Scientist: The target is a helix-hairpin-helix domain-containing protein from Bacillales.

Target sequence: MAIFQSVSSIGPKVAGWMIDLGYYSLDEVKNESGSDLINRLELMYGYWMDPCVEDSLRCIVHHANHEGNIKRWHDFSLERKKYRKQFGYPSTRPKLAWTEVYANADILKPR

Starting nanobody: QVQLQESGGGLVQPGGSLRLSCAASGTIVRDRNMGWYRQAPGKERELVASITRHGRIAYAESVEGRFTISRDNVKNTLYLQMNSLKPEDTAMYYCRDYGSGSWGQGTQVTVSS

Co-folded model of the target and the binder:
Amino acid sequence: MAIFQSVSSIGPKVAGWMIDLGYYSLDEVKNESGSDLINRLELMYGYWMDPCVEDSLRCIVHHANHEGNIKRWHDFSLERKKYRKQFGYPSTRPKLAWTEVYANADILKPR
Amino acid sequence: QVQLQESGGGLVQPGGSLRLSCAASGTIVRDRNMGWYRQAPGKERELVASITRHGRIAYAESVEGRFTISRDNVKNTLYLQMNSLKPEDTAMYYCRDYGSGSWGQGTQVTVSS
């Protein structure tokens, strides 16, 4: 997790997702897109995740490409909404929702 | 620069098998996050299978149990073994290296009776 500590929007959860995706530094995701990262992560986990997860991944990609231009995850929610309205989600997206996964995990509430 | 070259596509009957290869240059596949995508006519390119640098694998539900992603570090090549092929698997298949953002040129897989 320490390997992602250069930006204000990276916390332990986001760092964990990036490590699961195979990334150990910010520089390694400069050629990624937030939409591709979330698609891979959801497929890996088997459920679709809270939309703010995609926003956080878009924020990480932004920081990888724009040193010193500090943003927060919610700065990307409009971009994500426009993208998903135009292009949708992949047909391969898991059908199981994060809300169903978290229904019995009250001690691990998101956000 | 990372360059990727797919091969192994072709025409095959339903139930058949094919092995796609993605030869890489400018990188060593052992340490790369990579994936296979496909694009059918009139559809968007979609993720089929991915493998991380530490070997964690994910598959699209529609191919799980039938397709296997792997790599050969000696030949510096990513593979997609496709078994029990169905007409709906007909698509152009692409290899991708996530770190560089590079794509291959694609190889056509056609499954028809």

Colleague: All structures and binding effects here are model predictions, so experiments might show something different.

Scientist: Numbering sequentially along each chain, the binder's N33 in CDR1 hydrogen-bonds to the backbone of target G22 and rests against G22 and Y23. Evaluate how N33W affects the starting design.

Colleague: It probably underperforms by a wide margin, and no reliable binding pose emerges. Tryptophan may be too bulky for a spot where a small amide meets the target's backbone. The starting design remains the incumbent, our best so far.

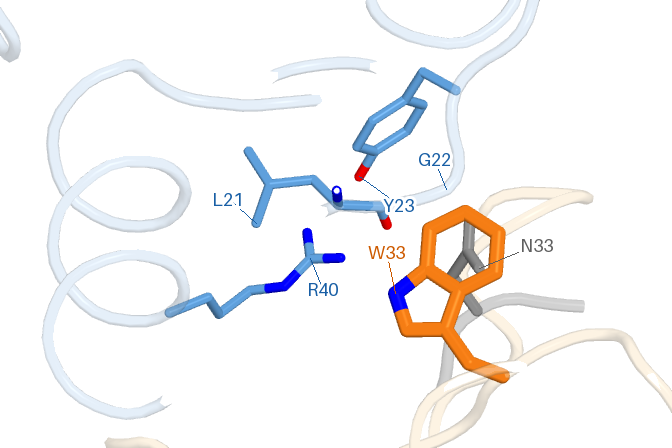
N33W beside target L21, G22, Y23 and R40, with the old side chain gray, the new one orange and target residues blue. Dashes in these pictures mark polar contacts in a single prediction; the text counts only contacts that most of the models share.

Scientist: G99 in CDR3 makes a backbone hydrogen bond to target N31. Claim: the G99R mutant is a better binder than the incumbent. Agree or disagree?

Colleague: Agree, it is predicted to bind better. The arginine keeps that bond and adds salt bridges to target D27 and E28, while binder N33 gains a hydrogen bond to the backbone of target L21. A long, positive side chain probably suits this acidic patch. G99R is carried forward.

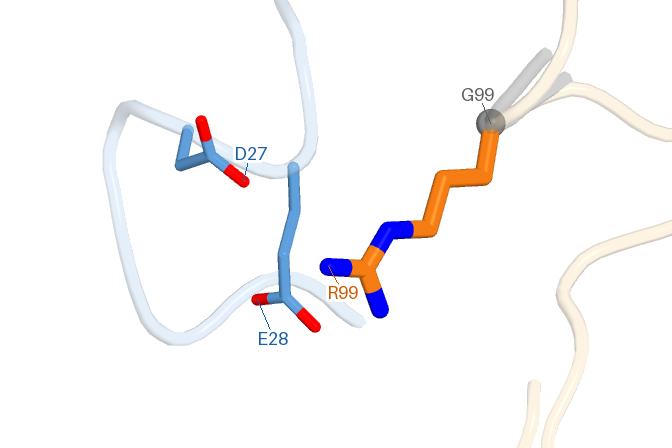
G99R with target D27 and E28.

Scientist: In CDR2, T52 touches target L21, while R53 bonds to the target's G22 backbone, lies against Y24 and pairs with E28. Y98 in CDR3 contacts target E32 and R40. With T52V, R53W and Y98D, is binding tighter or looser?

Colleague: Much looser, by prediction, with no dependable pose. Losing the arginine's salt bridge and putting an acid near target E32 could both hurt, but this mutant cannot separate the substitutions.

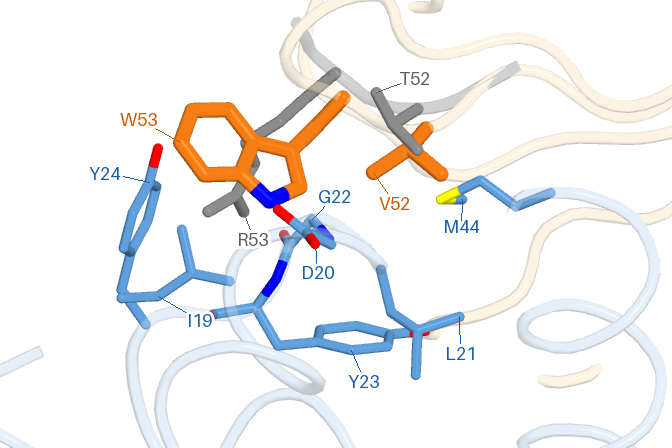
R53W and T52V laid onto the earlier design's pose, near target L21, G22 and Y24.

Scientist: Say what Y98H alone does to the interaction, replacing the tyrosine that lies against target E32 and R40.

Colleague: It loosens the modelled interaction. Histidine still touches target R40 and even hydrogen-bonds to it, but the E32 contact disappears. In this setting, the new bond apparently does not make up for the smaller ring.

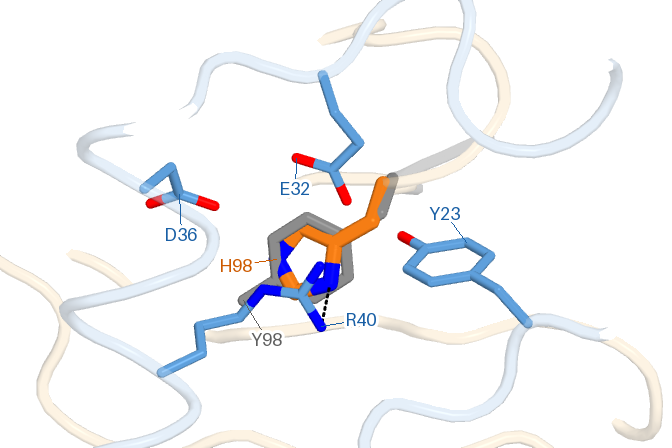
Y98H among target Y23, E32, D36 and R40.

Scientist: Binder N33 now bonds to the backbone of target L21 and G22. In CDR3, Y98 meets target E32 and R40, and S100 grazes target N31. Evaluate N33F, Y98R and S100L together.

Colleague: This mutant probably falls far below the incumbent, and its placement on the target is uncertain. Phenylalanine cannot make the amide's hydrogen bonds, and arginine could repel target R40, though neither effect is isolated.

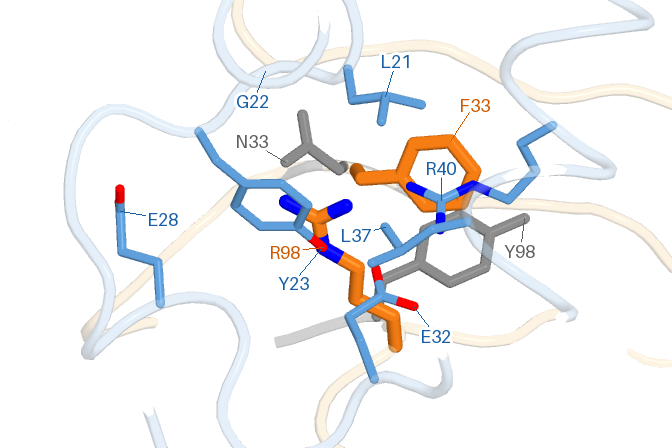
Y98R and N33F overlaid on the earlier pose, with target L21, G22, E32 and R40.

Scientist: Take Y98D by itself, again replacing the ring against target E32 and R40. Would you agree with a claim that it binds better?

Colleague: I disagree; it is expected to bind far worse, and no convincing complex forms. Aspartate removes the ring and brings negative charge near target E32 and D36, which may outweigh any attraction to R40.

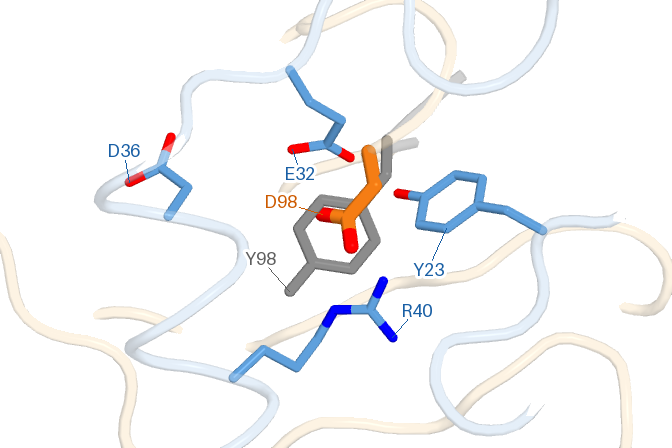
Y98D with target Y23, E32, D36 and R40.

Scientist: Y98L puts a hydrophobic side chain in place of that same tyrosine. Does it bind more tightly or more loosely?

Colleague: Far more loosely in the prediction, again without a trustworthy pose. Leucine is neutral, so unwanted charge cannot be the only hazard here. Since histidine costs less, a flat ring with a polar group seems to suit the surface by target R40.

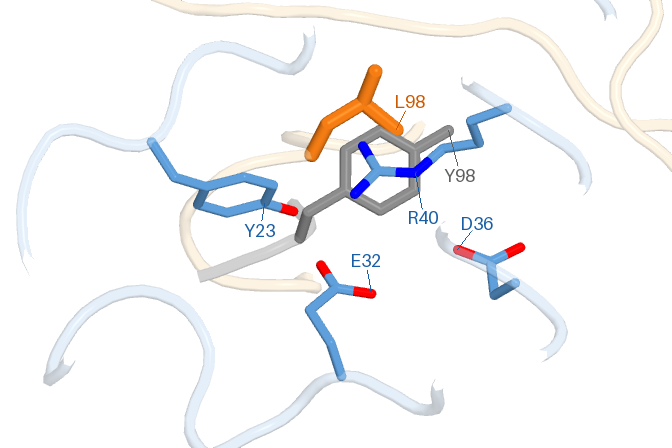
Y98L beside target Y23, E32, D36 and R40.

Scientist: Y59 in CDR2 only brushes target L43. What does Y59E do to the interaction?

Colleague: Nothing notable; the predicted interaction holds. Glutamate is just as marginal a contact, and binder T52 picks up some packing against target G22. Position 59 is probably too peripheral to matter much, and the incumbent keeps its tyrosine.

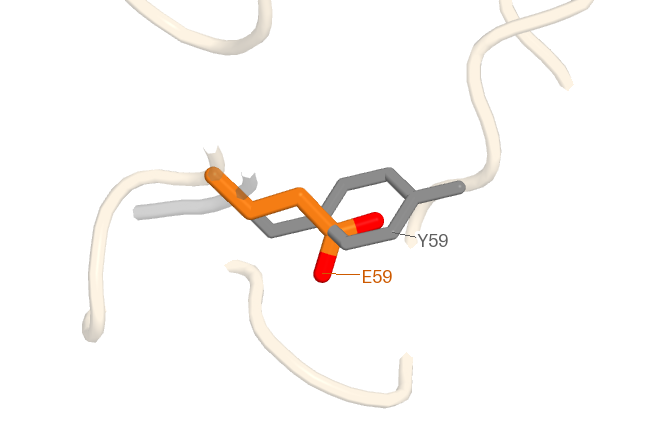
Y59E, with no target residue close enough to be drawn.

Scientist: R56 in CDR2 forms a salt bridge with target D20 and leans on M44. Evaluate R56K against the incumbent.

Colleague: It probably underperforms. Lysine retains both the salt bridge and the packing, so the contacts do not explain the drop. Arginine's broad, flat charged group may simply fit better.

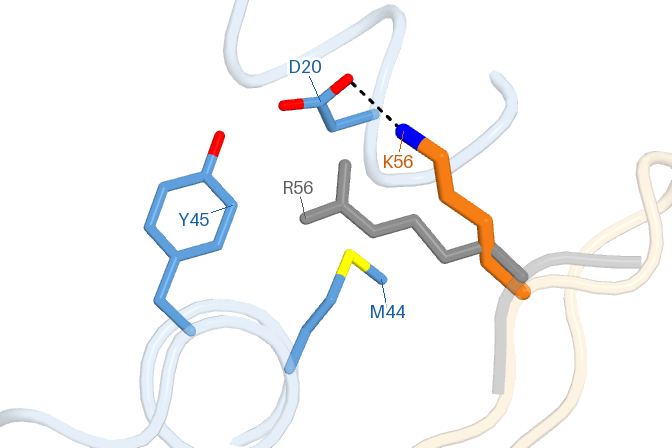
R56K with target D20, M44 and Y45.

Scientist: Binder T52 touches target L21, H54 in CDR2 packs and hydrogen-bonds with target Y24, and binder Y98 meets target E32 and R40. Claim: T52W, H54Y and Y98W together improve binding. Agree or disagree?

Colleague: Disagree; computed binding is far worse, with no well-defined pose. All three side chains grow, so crowding is plausible, but no single substitution can be blamed.

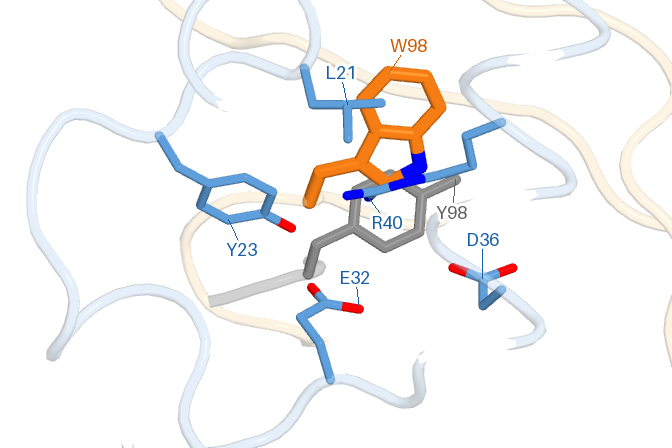
Y98W near target L21, Y23, E32, D36 and R40.

Scientist: Now consider T52N, Y98H and G101N. The threonine contacts target L21, the tyrosine target E32 and R40, and the CDR3 glycine just reaches target N31. Tighter or looser?

Colleague: Tighter than the incumbent, as modelled. Binder N52 trades the L21 packing for a hydrogen bond to the backbone of target D20, H98 rests on target R40, and N101 still only skims target N31. Binder N33 gains packing on target Y23, and the backbone of binder R99 bonds to that tyrosine too. Against this, binder Y37 loses a hydrogen bond to target D36, and binder R96 sits near the like-charged target R40.

Because Y98H alone is unfavorable, its companions probably compensate or change its surroundings. The new bond at position 52 is a candidate, but nothing isolates it. All three join G99R in the new incumbent.

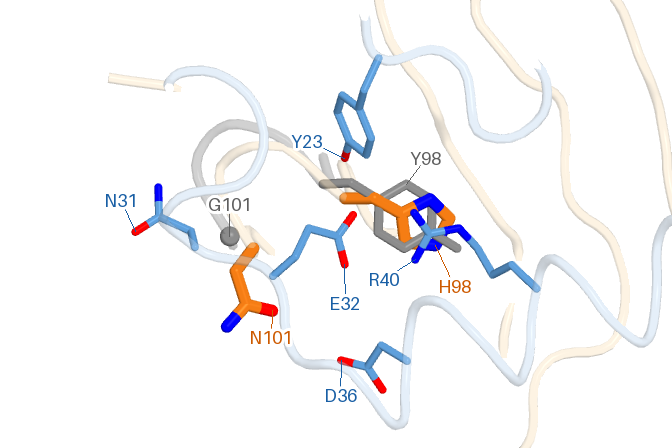
Y98H and G101N with target Y23, N31, E32, D36 and R40.

Scientist: Binder R53 bonds to the target's G22 backbone, lies against G22 and Y24, and pairs with E28. Say what R53L does.

Colleague: It greatly loosens the predicted interaction, leaving no reliable pose. Leucine can offer packing but neither the side-chain hydrogen bond nor the salt bridge, which suggests that the polar contacts matter here.

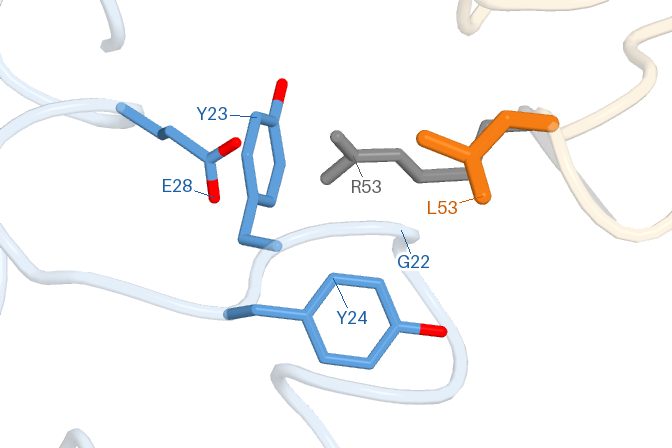
R53L beside target G22, Y23, Y24 and E28.

Scientist: Binder N33 bonds to the backbone of target L21 and G22. Binder R99 pairs with target E28 and bonds through its own backbone to target Y23 and N31, the latter also grazed by binder S100. Evaluate N33L, R99G and S100F.

Colleague: The mutant probably underperforms badly, and it cannot be placed with confidence. It removes both an amide and a positive charge that the interface uses. The starting design docks with glycine at 99, so that reversion may not be the whole explanation.

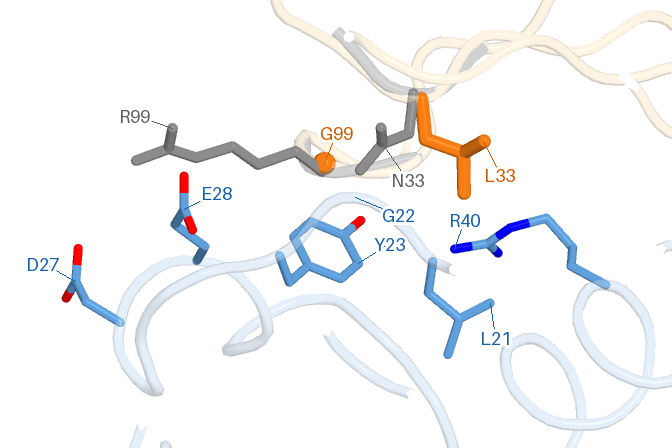
R99G and N33L laid onto the earlier pose, near target L21, G22, Y23, D27 and E28.

Scientist: Binder R53 engages target G22, Y24 and E28, binder H98 touches target R40, and binder N101 skims target N31. Claim: R53N, H98D and N101L make a better binder. Agree or disagree?

Colleague: Disagree; it is predicted to bind far worse, with no settled pose. The result echoes the earlier aspartate at 98, though losing the salt bridge to target E28 could also contribute.

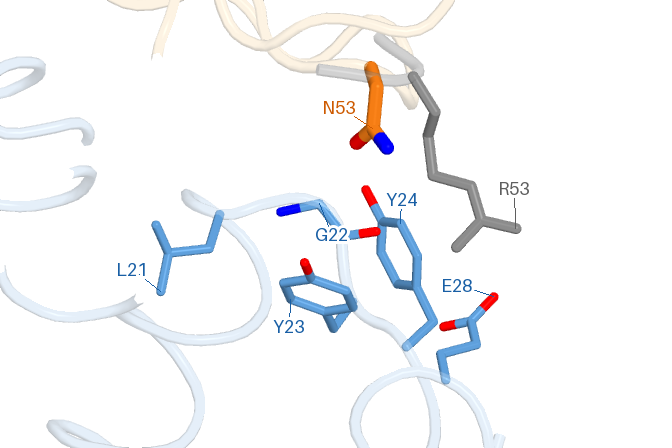
R53N with target L21, G22, Y23, Y24 and E28.

Scientist: R96 in CDR3 forms a salt bridge with target D36 but also sits close to the positive target R40. Does R96H bind more tightly or more loosely?

Colleague: Much more loosely, the model suggests, and no credible pose remains. Histidine is shorter and mostly uncharged, so it probably cannot sustain the bridge. That pairing seems worth more than any relief from repulsion.

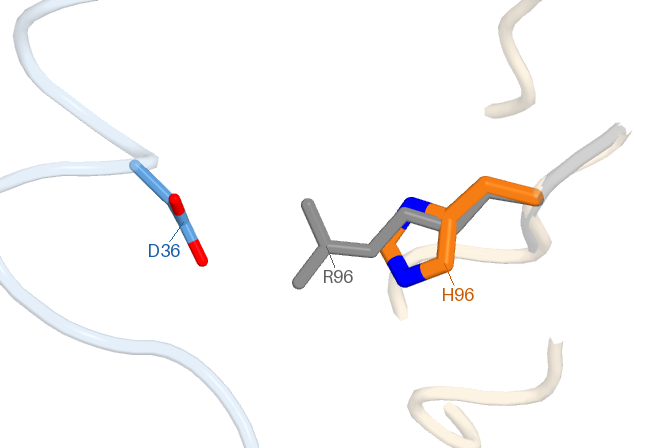
R96H overlaid on the earlier pose beside target D36.

Scientist: Back in CDR2, N52 bonds to the target's D20 backbone, R53 engages target G22, Y24 and E28, and R56 pairs with target D20 while touching M44 and Y45. What do N52Q, R53N and R56H do together?

Colleague: They loosen the computed interaction. Binder Q52 bonds to the backbone of target D20 and L21 and touches L21 and M44. Binder N53 keeps the bond to target G22, and H56 stays against target M44. Binder H54 leaves target Y24 for the backbone of I19 and D20, while binder N33 loses target Y23. The salt bridges from 53 and 56 are both gone, and the added hydrogen bonds apparently cannot replace them.

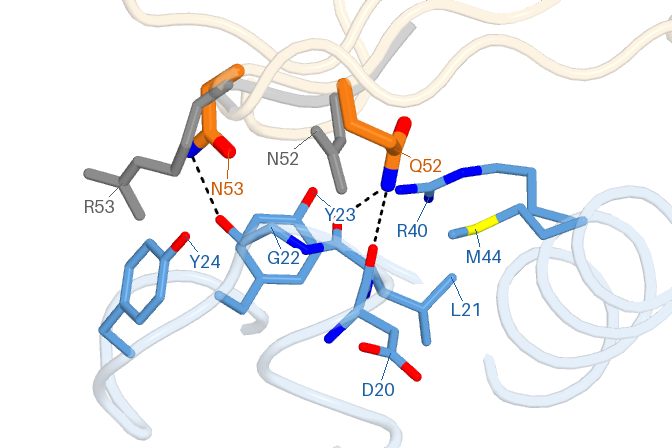
N52Q and R53N among target D20, L21, G22, Y24 and M44.

Scientist: Binder R53 and R99 both pair with target E28, and binder R96 with target D36. Evaluate R53L, R96I and R99V.

Colleague: This probably performs far worse than the incumbent, with no dependable pose. Hydrophobic side chains cannot pair with those acids, a likely cause. R53L is already very damaging alone, so the cost of the other two is unclear.

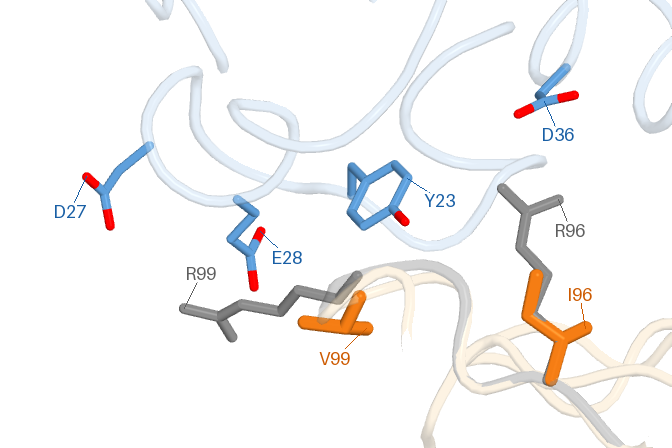
R99V and R96I laid onto the earlier pose, with target Y23, D27, E28 and D36.

Scientist: S50 in CDR2 makes only glancing contact with target R40. Claim: S50I binds better than the incumbent. Agree or disagree?

Colleague: Disagree; predicted binding is about equal. Isoleucine nestles against target R40, L43 and M44, and binder R56 gains a bond to the M44 backbone. These contacts do not explain why there is no clear gain. The incumbent keeps its serine.

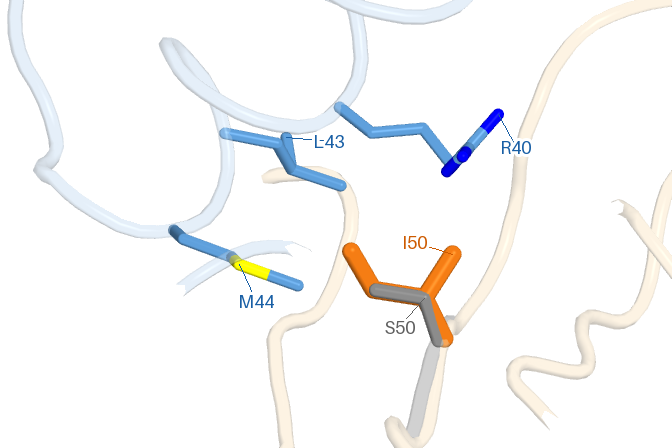
S50I with target R40, L43 and M44.

Scientist: Binder R99 lies against target Y23 and E28, pairs with E28, and makes backbone bonds to Y23 and N31. Is binding tighter or looser with R99N?

Colleague: Far looser, by prediction, and the pose becomes uncertain. Asparagine lacks arginine's reach and charge, which fits the earlier gain from G99R. Since the starting design docks with glycine here, asparagine itself or the changed neighbors may add to the penalty.

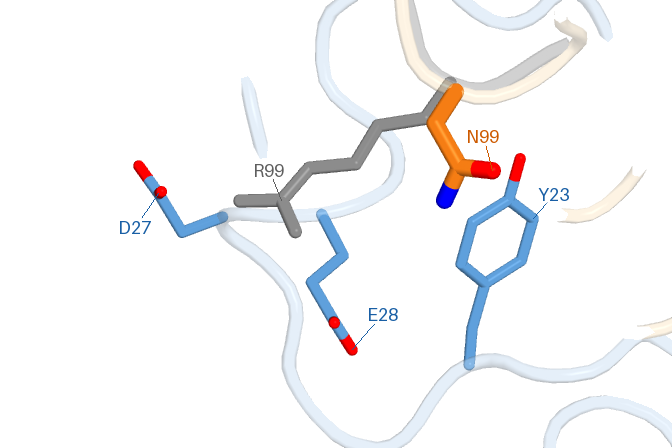
R99N overlaid on the earlier pose, near target Y23, D27 and E28.

Scientist: Which design comes out best overall?

Colleague: The one carrying T52N, Y98H, G99R and G101N. Its interface is modelled with confidence, and it is predicted to bind far better than the start.

Final sequence: QVQLQESGGGLVQPGGSLRLSCAASGTIVRDRNMGWYRQAPGKERELVASINRHGRIAYAESVEGRFTISRDNVKNTLYLQMNSLKPEDTAMYYCRDHRSNSWGQGTQVTVSS

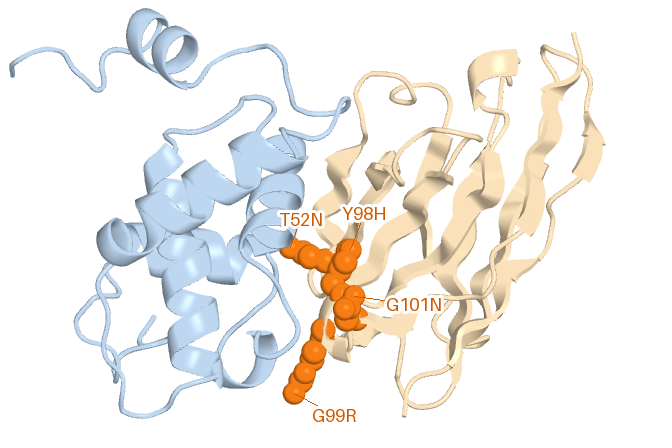
The whole final complex, with the target pale blue, the binder pale orange and side chains that differ from the start as orange spheres.

Scientist: So what does this target want from a binder?

Colleague: The predictions favor arginines facing its acids: binder R53 and R99 at target E28, binder R96 at target D36, and binder R56 at target D20. Each has a single substitution that weakens predicted binding, even lysine at 56.

They also favor small polar side chains along the target's backbone from D20 to G22, where binder N33 and N52 form hydrogen bonds. At binder position 98, a polar ring against target R40 fares best: tyrosine, or histidine when accompanied by N52 and N101. Binder H54 meets target Y24, and binder L47 and A58 cover the patch around target L43, though their individual contributions are untested.

The predictions argue against great bulk at binder position 33, aspartate or leucine at 98, and trading the interface arginines for neutral residues. Extra hydrophobic contact at 50, or an acid at 59, makes little predicted difference.